Target, a HipA N-terminal subdomain 1 domain-containing protein from Alphaproteobacteria: MHRRELLTTTANPDARHDYLVELSGEPAPGTRLTLRYVPDRLIAKPDGFAAYLASAPTDGTLEGLALSTLDDVNNELVPRWAEVTAERSSPVPHRVLVEDRQPNWDNPHLFSRMKRI

Starting design, a 70-residue minibinder: NLSALISPKDRRSLRRIVRAVRRLREGGDRAELVEYAMDYAKEYFGDLVSDEVLEAVIEELLEEFEAEEQ

This is the structural model for those sequences.
């Protein structure tokens, strides 16, 4: 079983509206990982996301973690837009942000509000 | 070959969509899966590729997934 298959999904209750989903957790002590995405047809089950984070490799770079998480999210959730932020505070403050979106999709009104959450 | 008219990047994106359709419409027949996948993909690719190219790639991808199950 591939690790990405822990990202279990269910159908989006209303694909006609763009809305933001945020899920976060600690894949390892001192590492914070935050997923923000705009669903298309699929939404992540929270228990699946928790299991996915708990299985994270502990010996890679923060950049590798963020990039592989985004790829797994793209493969399993197929969102309109996704952003992964990974953070560590030691040995120095270290933050990686990666994002992707579907072609020809944009929602400037939604993006103007993302800073509030 | 109609599927040669789509970039490798766009083919990977369509593959993700087709895989999602198979999960969302488990048990659907080929015509249902193609219709659902076309509806899904046209939102993003409808202005970039003709319906003929899109449908050909979707059908090819569905055949690939079925072969992987064997």
């Amino acid at each position: 079983m591939h690790r990405r298959e822990l990202l279990t999904t269910t159908a989006n209750p209303d694909a006609r509206h763009d809305y933001l989903v945020e899920l976060s957790g600690e894949p390892a002590p001192g590492t914070r990982l935050t997923l923000r995405y705009v669903p298309d047809r699929l939404i992540a089950k929270p228990d699946g996301f928790a299991a996915y984070l708990a299985s994270a490799p502990t010996d890679g770079t923060l950049e590798g973690l963020a990039l592989s998480t985004l790829d797994d999210v793209n493969n399993e959730l197929v969102p309109r837009w996704a952003e992964v932020t990974a953070e560590r505070s030691s040995p120095v403050p270290h933050r990686v942000l990666v994002e992707d979106r579907q072609p020809n999709w944009d929602n400037p009104h939604l993006f103007s509000r993302m800073k509030r959450i | 070959n109609l599927s040669a008219l789509i970039s490798p990047k766009d083919r990977r994106s369509l593959r993700r969509i087709v895989r999602a359709v198979r999960r969302l419409r488990e048990g659907g027949d080929r015509a249902e899966l193609v219709e659902y996948a076309m509806d899904y993909a046209k939102e993003y690719f409808g202005d970039l590729v003709s319906d003929e190219v899109l449908e050909a790639v979707i059908e090819e991808l569905l055949e690939e997934f079925e072969a992987e199950e064997q």

The site on the target combined a polar helical stretch (D71, N74, N75, E76), nonpolar side chains at A11, L42 and V78, a charged cluster (D40, R41, R80) and a loop carrying Q102, P103 and N104. The binder's first helix presented R16, R19 and R23 to the polar stretch and L24 to the target's R41 and L42. Its second helix faced the charged cluster and the loop through Y40, E43, Y44 and their neighbors.

None of these binders was made or assayed, and every structure and change in affinity was computed. Each variant carried one swap in the parent sequence, meaning the best design up to that point.

The swap Y36F, in the binder's second helix, produced a large increase in predicted affinity. The tyrosine had only grazed the target's R41, and the phenylalanine made no lasting contact. Elsewhere, binder E43 gained a salt bridge to target R41, and E43 and Y44 formed new backbone hydrogen bonds with target N104, while Y44 left target D40 and R16 left target V78. Removing the hydroxyl may have let the helix settle differently against the site. Y36F entered the parent sequence.

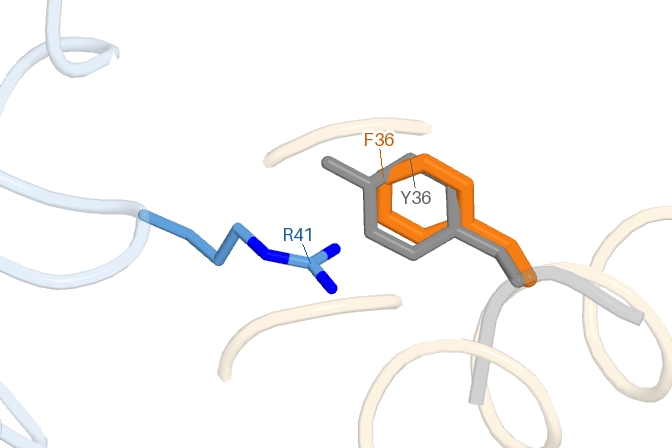
Y36F beside target R41, with the old side chain in gray, the new one in orange and the target residue in blue. Throughout, dashed lines are the polar contacts of just the one model drawn; the description keeps to bonds found in a majority of the models.

Predicted affinity decreased with F45L, at the end of the second helix. Both side chains merely brushed the target's P103 and N104, and binder Y44 gained a contact with target V78. These contacts did not explain the loss, and F45 was retained.

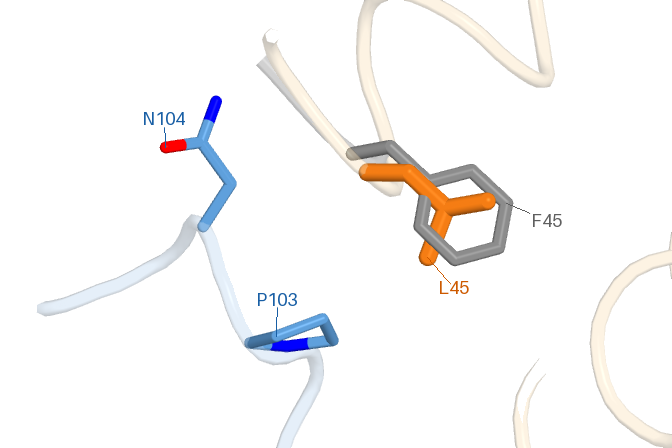
F45L with target P103 and N104.

In the first helix, R16V caused a large decrease in predicted affinity. The arginine had formed a salt bridge with target D71, lain against N74 and N75, and hydrogen-bonded to N75. Valine touched the target's N75 and V78 but could supply neither polar interaction, and its nonpolar contact apparently fell well short of replacing them.

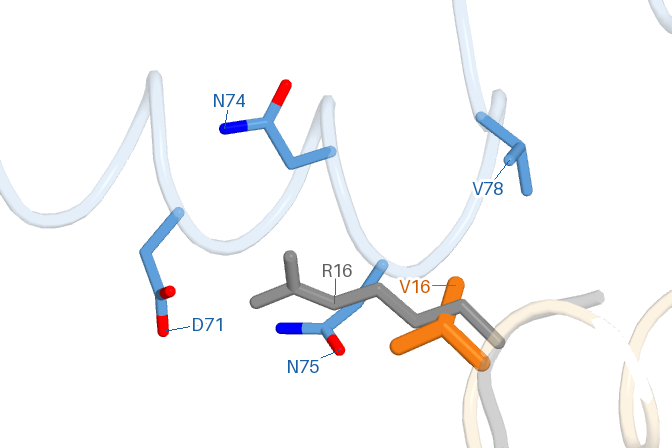
R16V with target D71, N74, N75 and V78.

The Y40R variant had sharply decreased predicted affinity. From the second helix, the tyrosine had rested against the target's D40 and R41. Arginine kept only the contact with R41 and brought a positive charge close to it. Repulsion between the two arginines, along with the loss of a flat ring, was a likely cause.

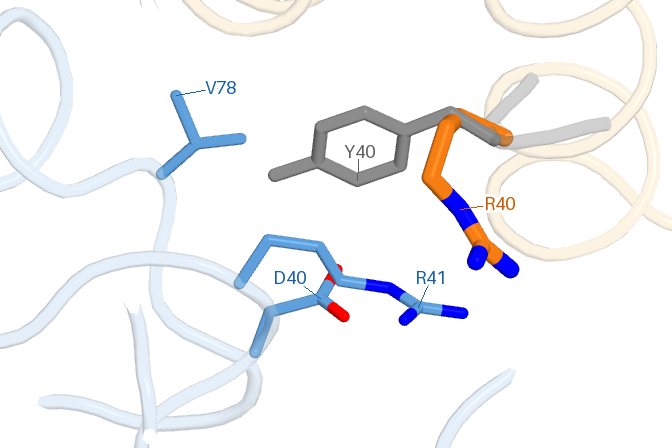
Y40R with target D40, R41 and V78.

With L24Q, predicted affinity decreased greatly. This first-helix leucine had nestled against the target's A11, R41 and L42, whereas glutamine scarcely reached L42. Alanine, leucine and the hydrocarbon stem of arginine can offer a largely nonpolar surface, which probably gave an amide little in return for the water it would have to shed.

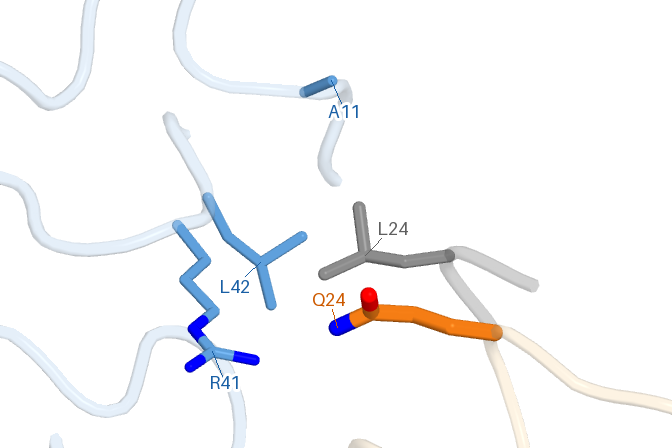
L24Q with target A11, R41 and L42.

I17L, also in the first helix, brought a large decrease in predicted affinity. Leucine made fuller contact with target V78 than isoleucine had, binder R16 also reached V78, and binder Y40 and Y44 gained hydrogen bonds to target D40. However, L24 lost target A11, and E43 and Y44 lost their backbone bonds to target N104. A closer fit at one spot seemed to have disturbed more valuable contacts at others.

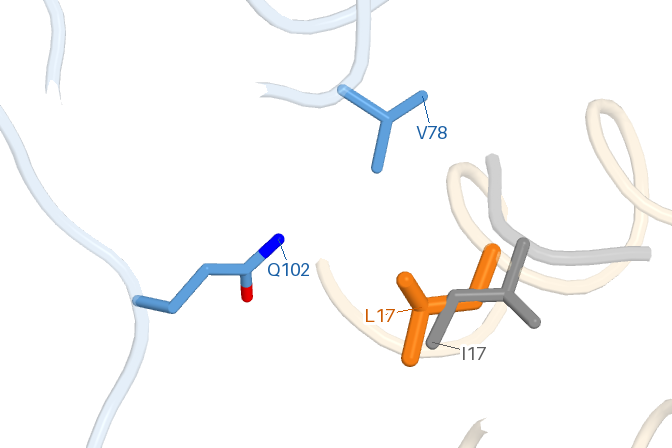
I17L with target V78 and Q102.

The second-helix swap Y44T decreased predicted affinity steeply. Threonine preserved the tyrosine's contacts with target Q102 and P103, as well as the bond between its backbone and that of N104. The neighboring E43 lost its own bond to N104, while binder R16 and F45 gained contacts with target V78 and P103, respectively. The contacts explained the result only in part, though a small branched side chain presumably covered less of the loop than a ring.

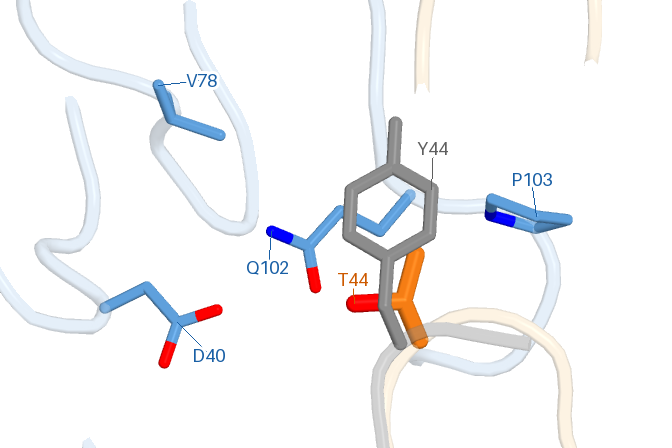
Y44T with target D40, V78, Q102 and P103.

A large decrease in predicted affinity followed E43Q. Although it lay near the target's acidic D40, the glutamate had formed salt bridges with both R41 and R80, in addition to its backbone bond to N104. The variant could not be placed reliably on the target, so its contacts were unknown. Since glutamine is nearly the same size as glutamate, the result pointed to a need for the negative charge.

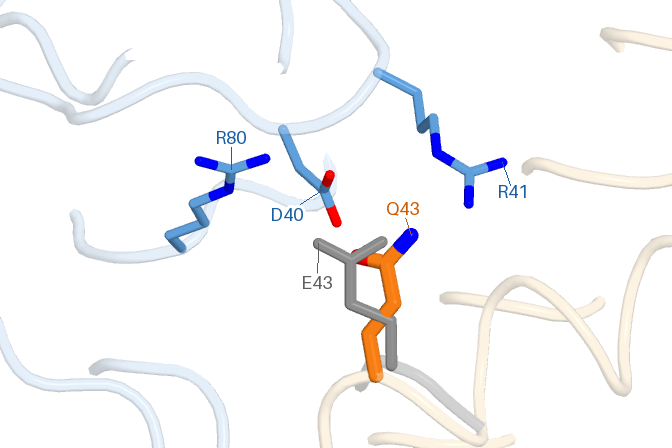
E43Q with target D40, R41 and R80.

V49L, in the loop after the binder's second helix, greatly decreased predicted affinity. Neither residue had a persistent contact with the target, yet the interface rearranged as it had with I17L. Contacts with target V78 and D40 appeared, while the contact with A11 and both backbone bonds to N104 vanished. The larger side chain may have altered the binder's internal packing and thus the presentation of its helices.

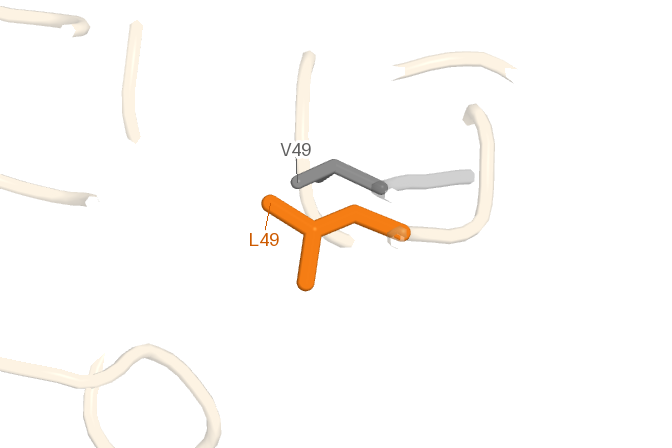
V49L, with no target residue near enough to be drawn.

Predicted affinity showed a large decrease for R16T. Threonine hydrogen-bonded to target N75 and lay against N75 and V78, but the arginine's salt bridge to D71 and contact with N74 were gone. Binder Y40 also lost touch with target D40. Taken with R16V, this suggested that a hydrogen bond alone was insufficient and that the position needed length and positive charge.

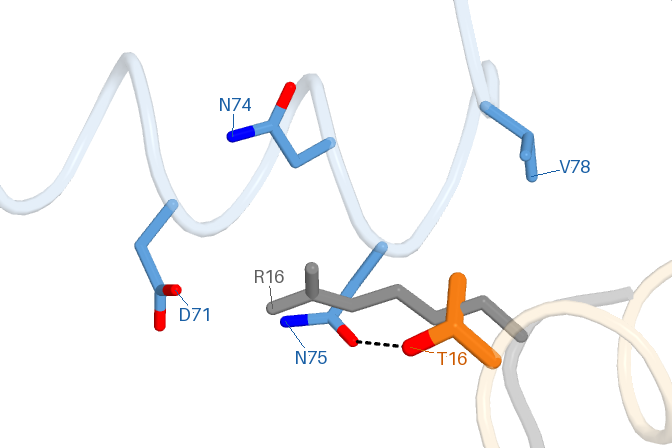
R16T with target D71, N74, N75 and V78.

The swap L24Y led to a steep decrease in predicted affinity. Tyrosine kept target L42 and hydrogen-bonded to T9, but gave up A11 and R41, and the binder shifted on the site. New polar contacts formed with the target's D100, Q102 and D40, while binder E43 lost its bridge to R41 and both backbone bonds to target N104 broke. The ring was probably too bulky for the space that leucine had filled.

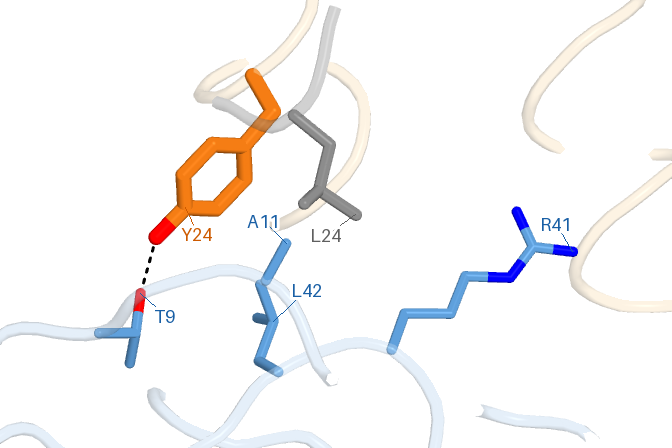
L24Y with target T9, A11, R41 and L42.

D39S left predicted affinity essentially unchanged. This second-helix aspartate had formed a salt bridge with target R41 in the starting design, but in the parent sequence it made only glancing contact, as did the serine. Its charge appeared dispensable, perhaps because binder E43 now engaged R41. The swap was not carried forward.

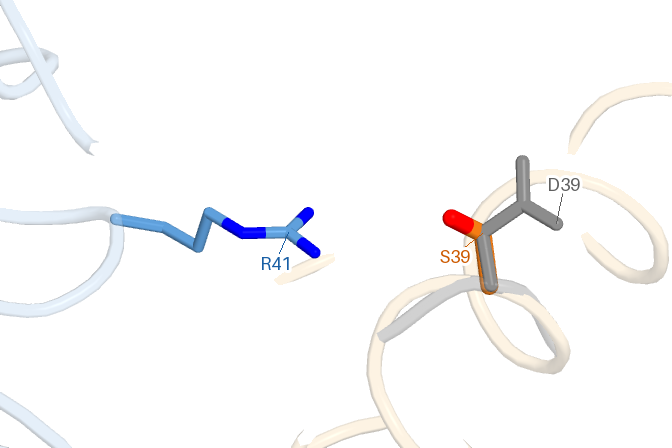
D39S with target R41.

For Y44Q, the decrease in predicted affinity was large. The tyrosine had lain along target Q102 and P103 with its backbone bonded to N104, but the glutamine variant yielded no dependable binding geometry for comparison. The losses with both threonine and glutamine suggested that smaller polar side chains could not stand in for the aromatic ring.

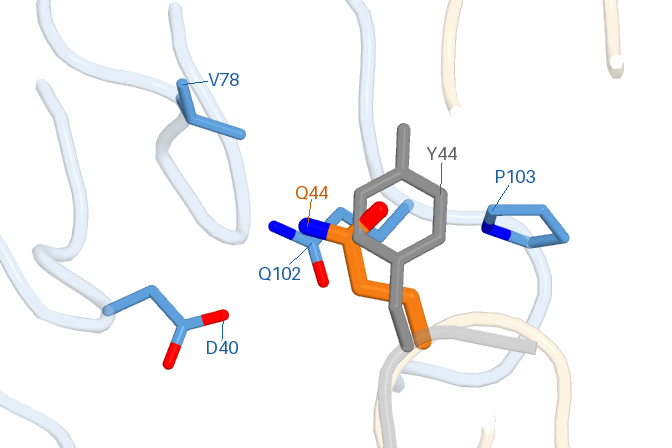
Y44Q with target D40, V78, Q102 and P103.

R23K, in the first helix, increased predicted affinity. Lysine kept the arginine's salt bridge to target E76 and added a hydrogen bond to that residue's backbone, a bond that arginine had shown in the starting design but not in the parent sequence. The compact ammonium group may have served both partners more easily than the broad guanidinium. The parent sequence became R23K/Y36F.

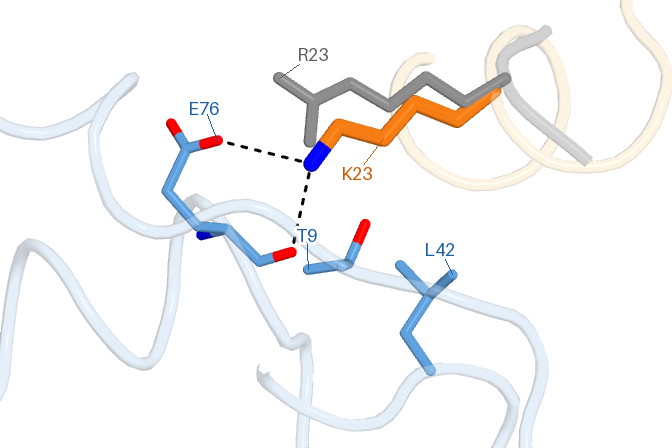
R23K with target T9, L42 and E76.

Predicted affinity increased with Y40F. Phenylalanine maintained the ring's contacts with target D40 and R41 and added one with V78. Without a hydroxyl to accommodate, the ring could plausibly sit closer to the valine and bury more nonpolar surface. The swap was kept, making the parent sequence R23K/Y36F/Y40F.

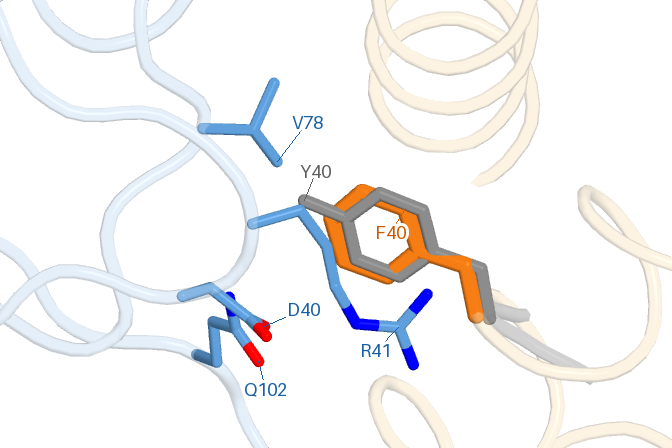
Y40F with target D40, R41, V78 and Q102.

The F45I variant showed a decrease in predicted affinity. Where phenylalanine had only skimmed the target loop, isoleucine made a backbone hydrogen bond to N104. However, binder E43 lost its bond to N104, Y44 exchanged its backbone-to-backbone bond for a different one to the same residue, and binder L48 left target P103. Branching close to the main chain may have unsettled the helix end, although that would not account for the earlier loss with leucine. F45 stayed.

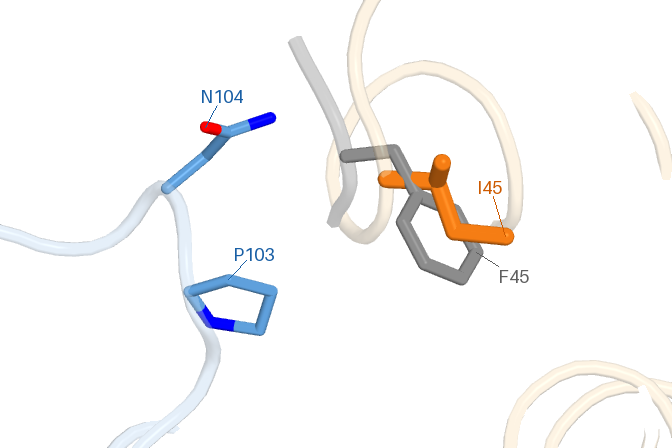
F45I with target P103 and N104.

F40H decreased predicted affinity. Histidine remained against target R41 and hydrogen-bonded to D40, but lacked the phenylalanine's close fit with D40 and V78. Of the four residues compared at this binder position, the least polar did best, which suggested that nonpolar contact mattered more here than pairing with the nearby aspartate.

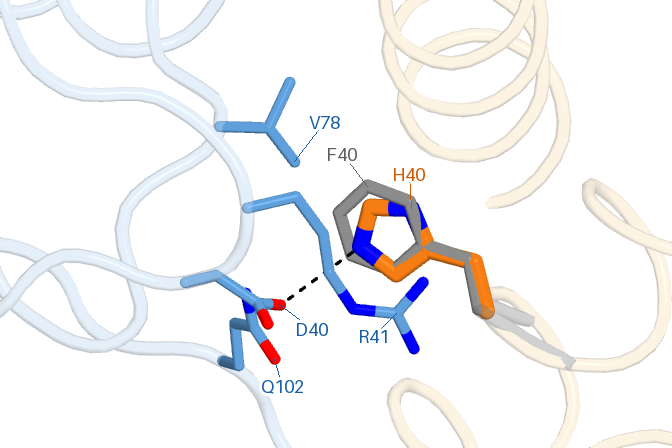
F40H with target D40, R41, V78 and Q102.

The best design overall was R23K/Y36F/Y40F, with a confidently modelled interface and a large increase in predicted affinity over the start. Its sequence was: NLSALISPKDRRSLRRIVRAVRKLREGGDRAELVEFAMDFAKEYFGDLVSDEVLEAVIEELLEEFEAEEQ

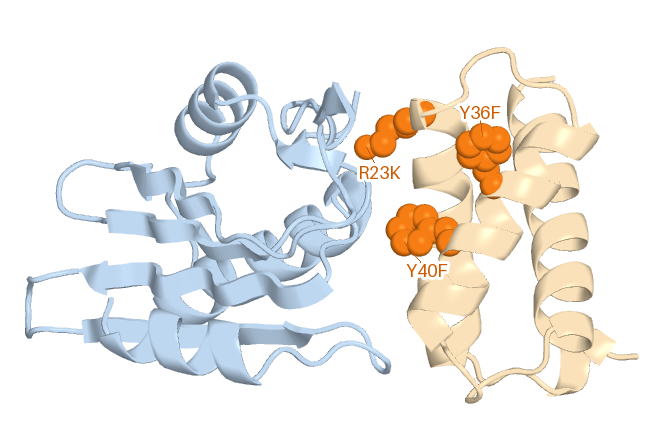
The final complex, with the target in pale blue, the binder in pale orange and the side chains changed by R23K/Y36F/Y40F as orange spheres.

On the binder's first helix, the predictions favored long, positive side chains facing the target's acidic residues: arginine at 16 for D71 and N75, and lysine at 23 for E76. Binder R19 also bridged to target E5 and E76, though it was never varied. Position 24 was best served by leucine, which fitted against target A11, R41 and L42 where a polar amide or a larger ring did not.

On the second helix, they favored phenylalanine at 40 against target D40, R41 and V78, glutamate at 43 to pair with R41 and R80, and tyrosine at 44 against V78, Q102 and P103, with backbone hydrogen bonds linking positions 43 and 44 to target N104. Phenylalanine was also preferred at 36 and 45 despite little direct contact, while position 39 tolerated serine.

The predictions argued against removing the charge at binder positions 16 or 43, placing polar side chains at 24 or 40, and giving up the ring at 44. They also disfavored leucine at 17 and 49, where chemically mild swaps gained hydrogen bonds to target D40 but lost the contacts with A11 and N104.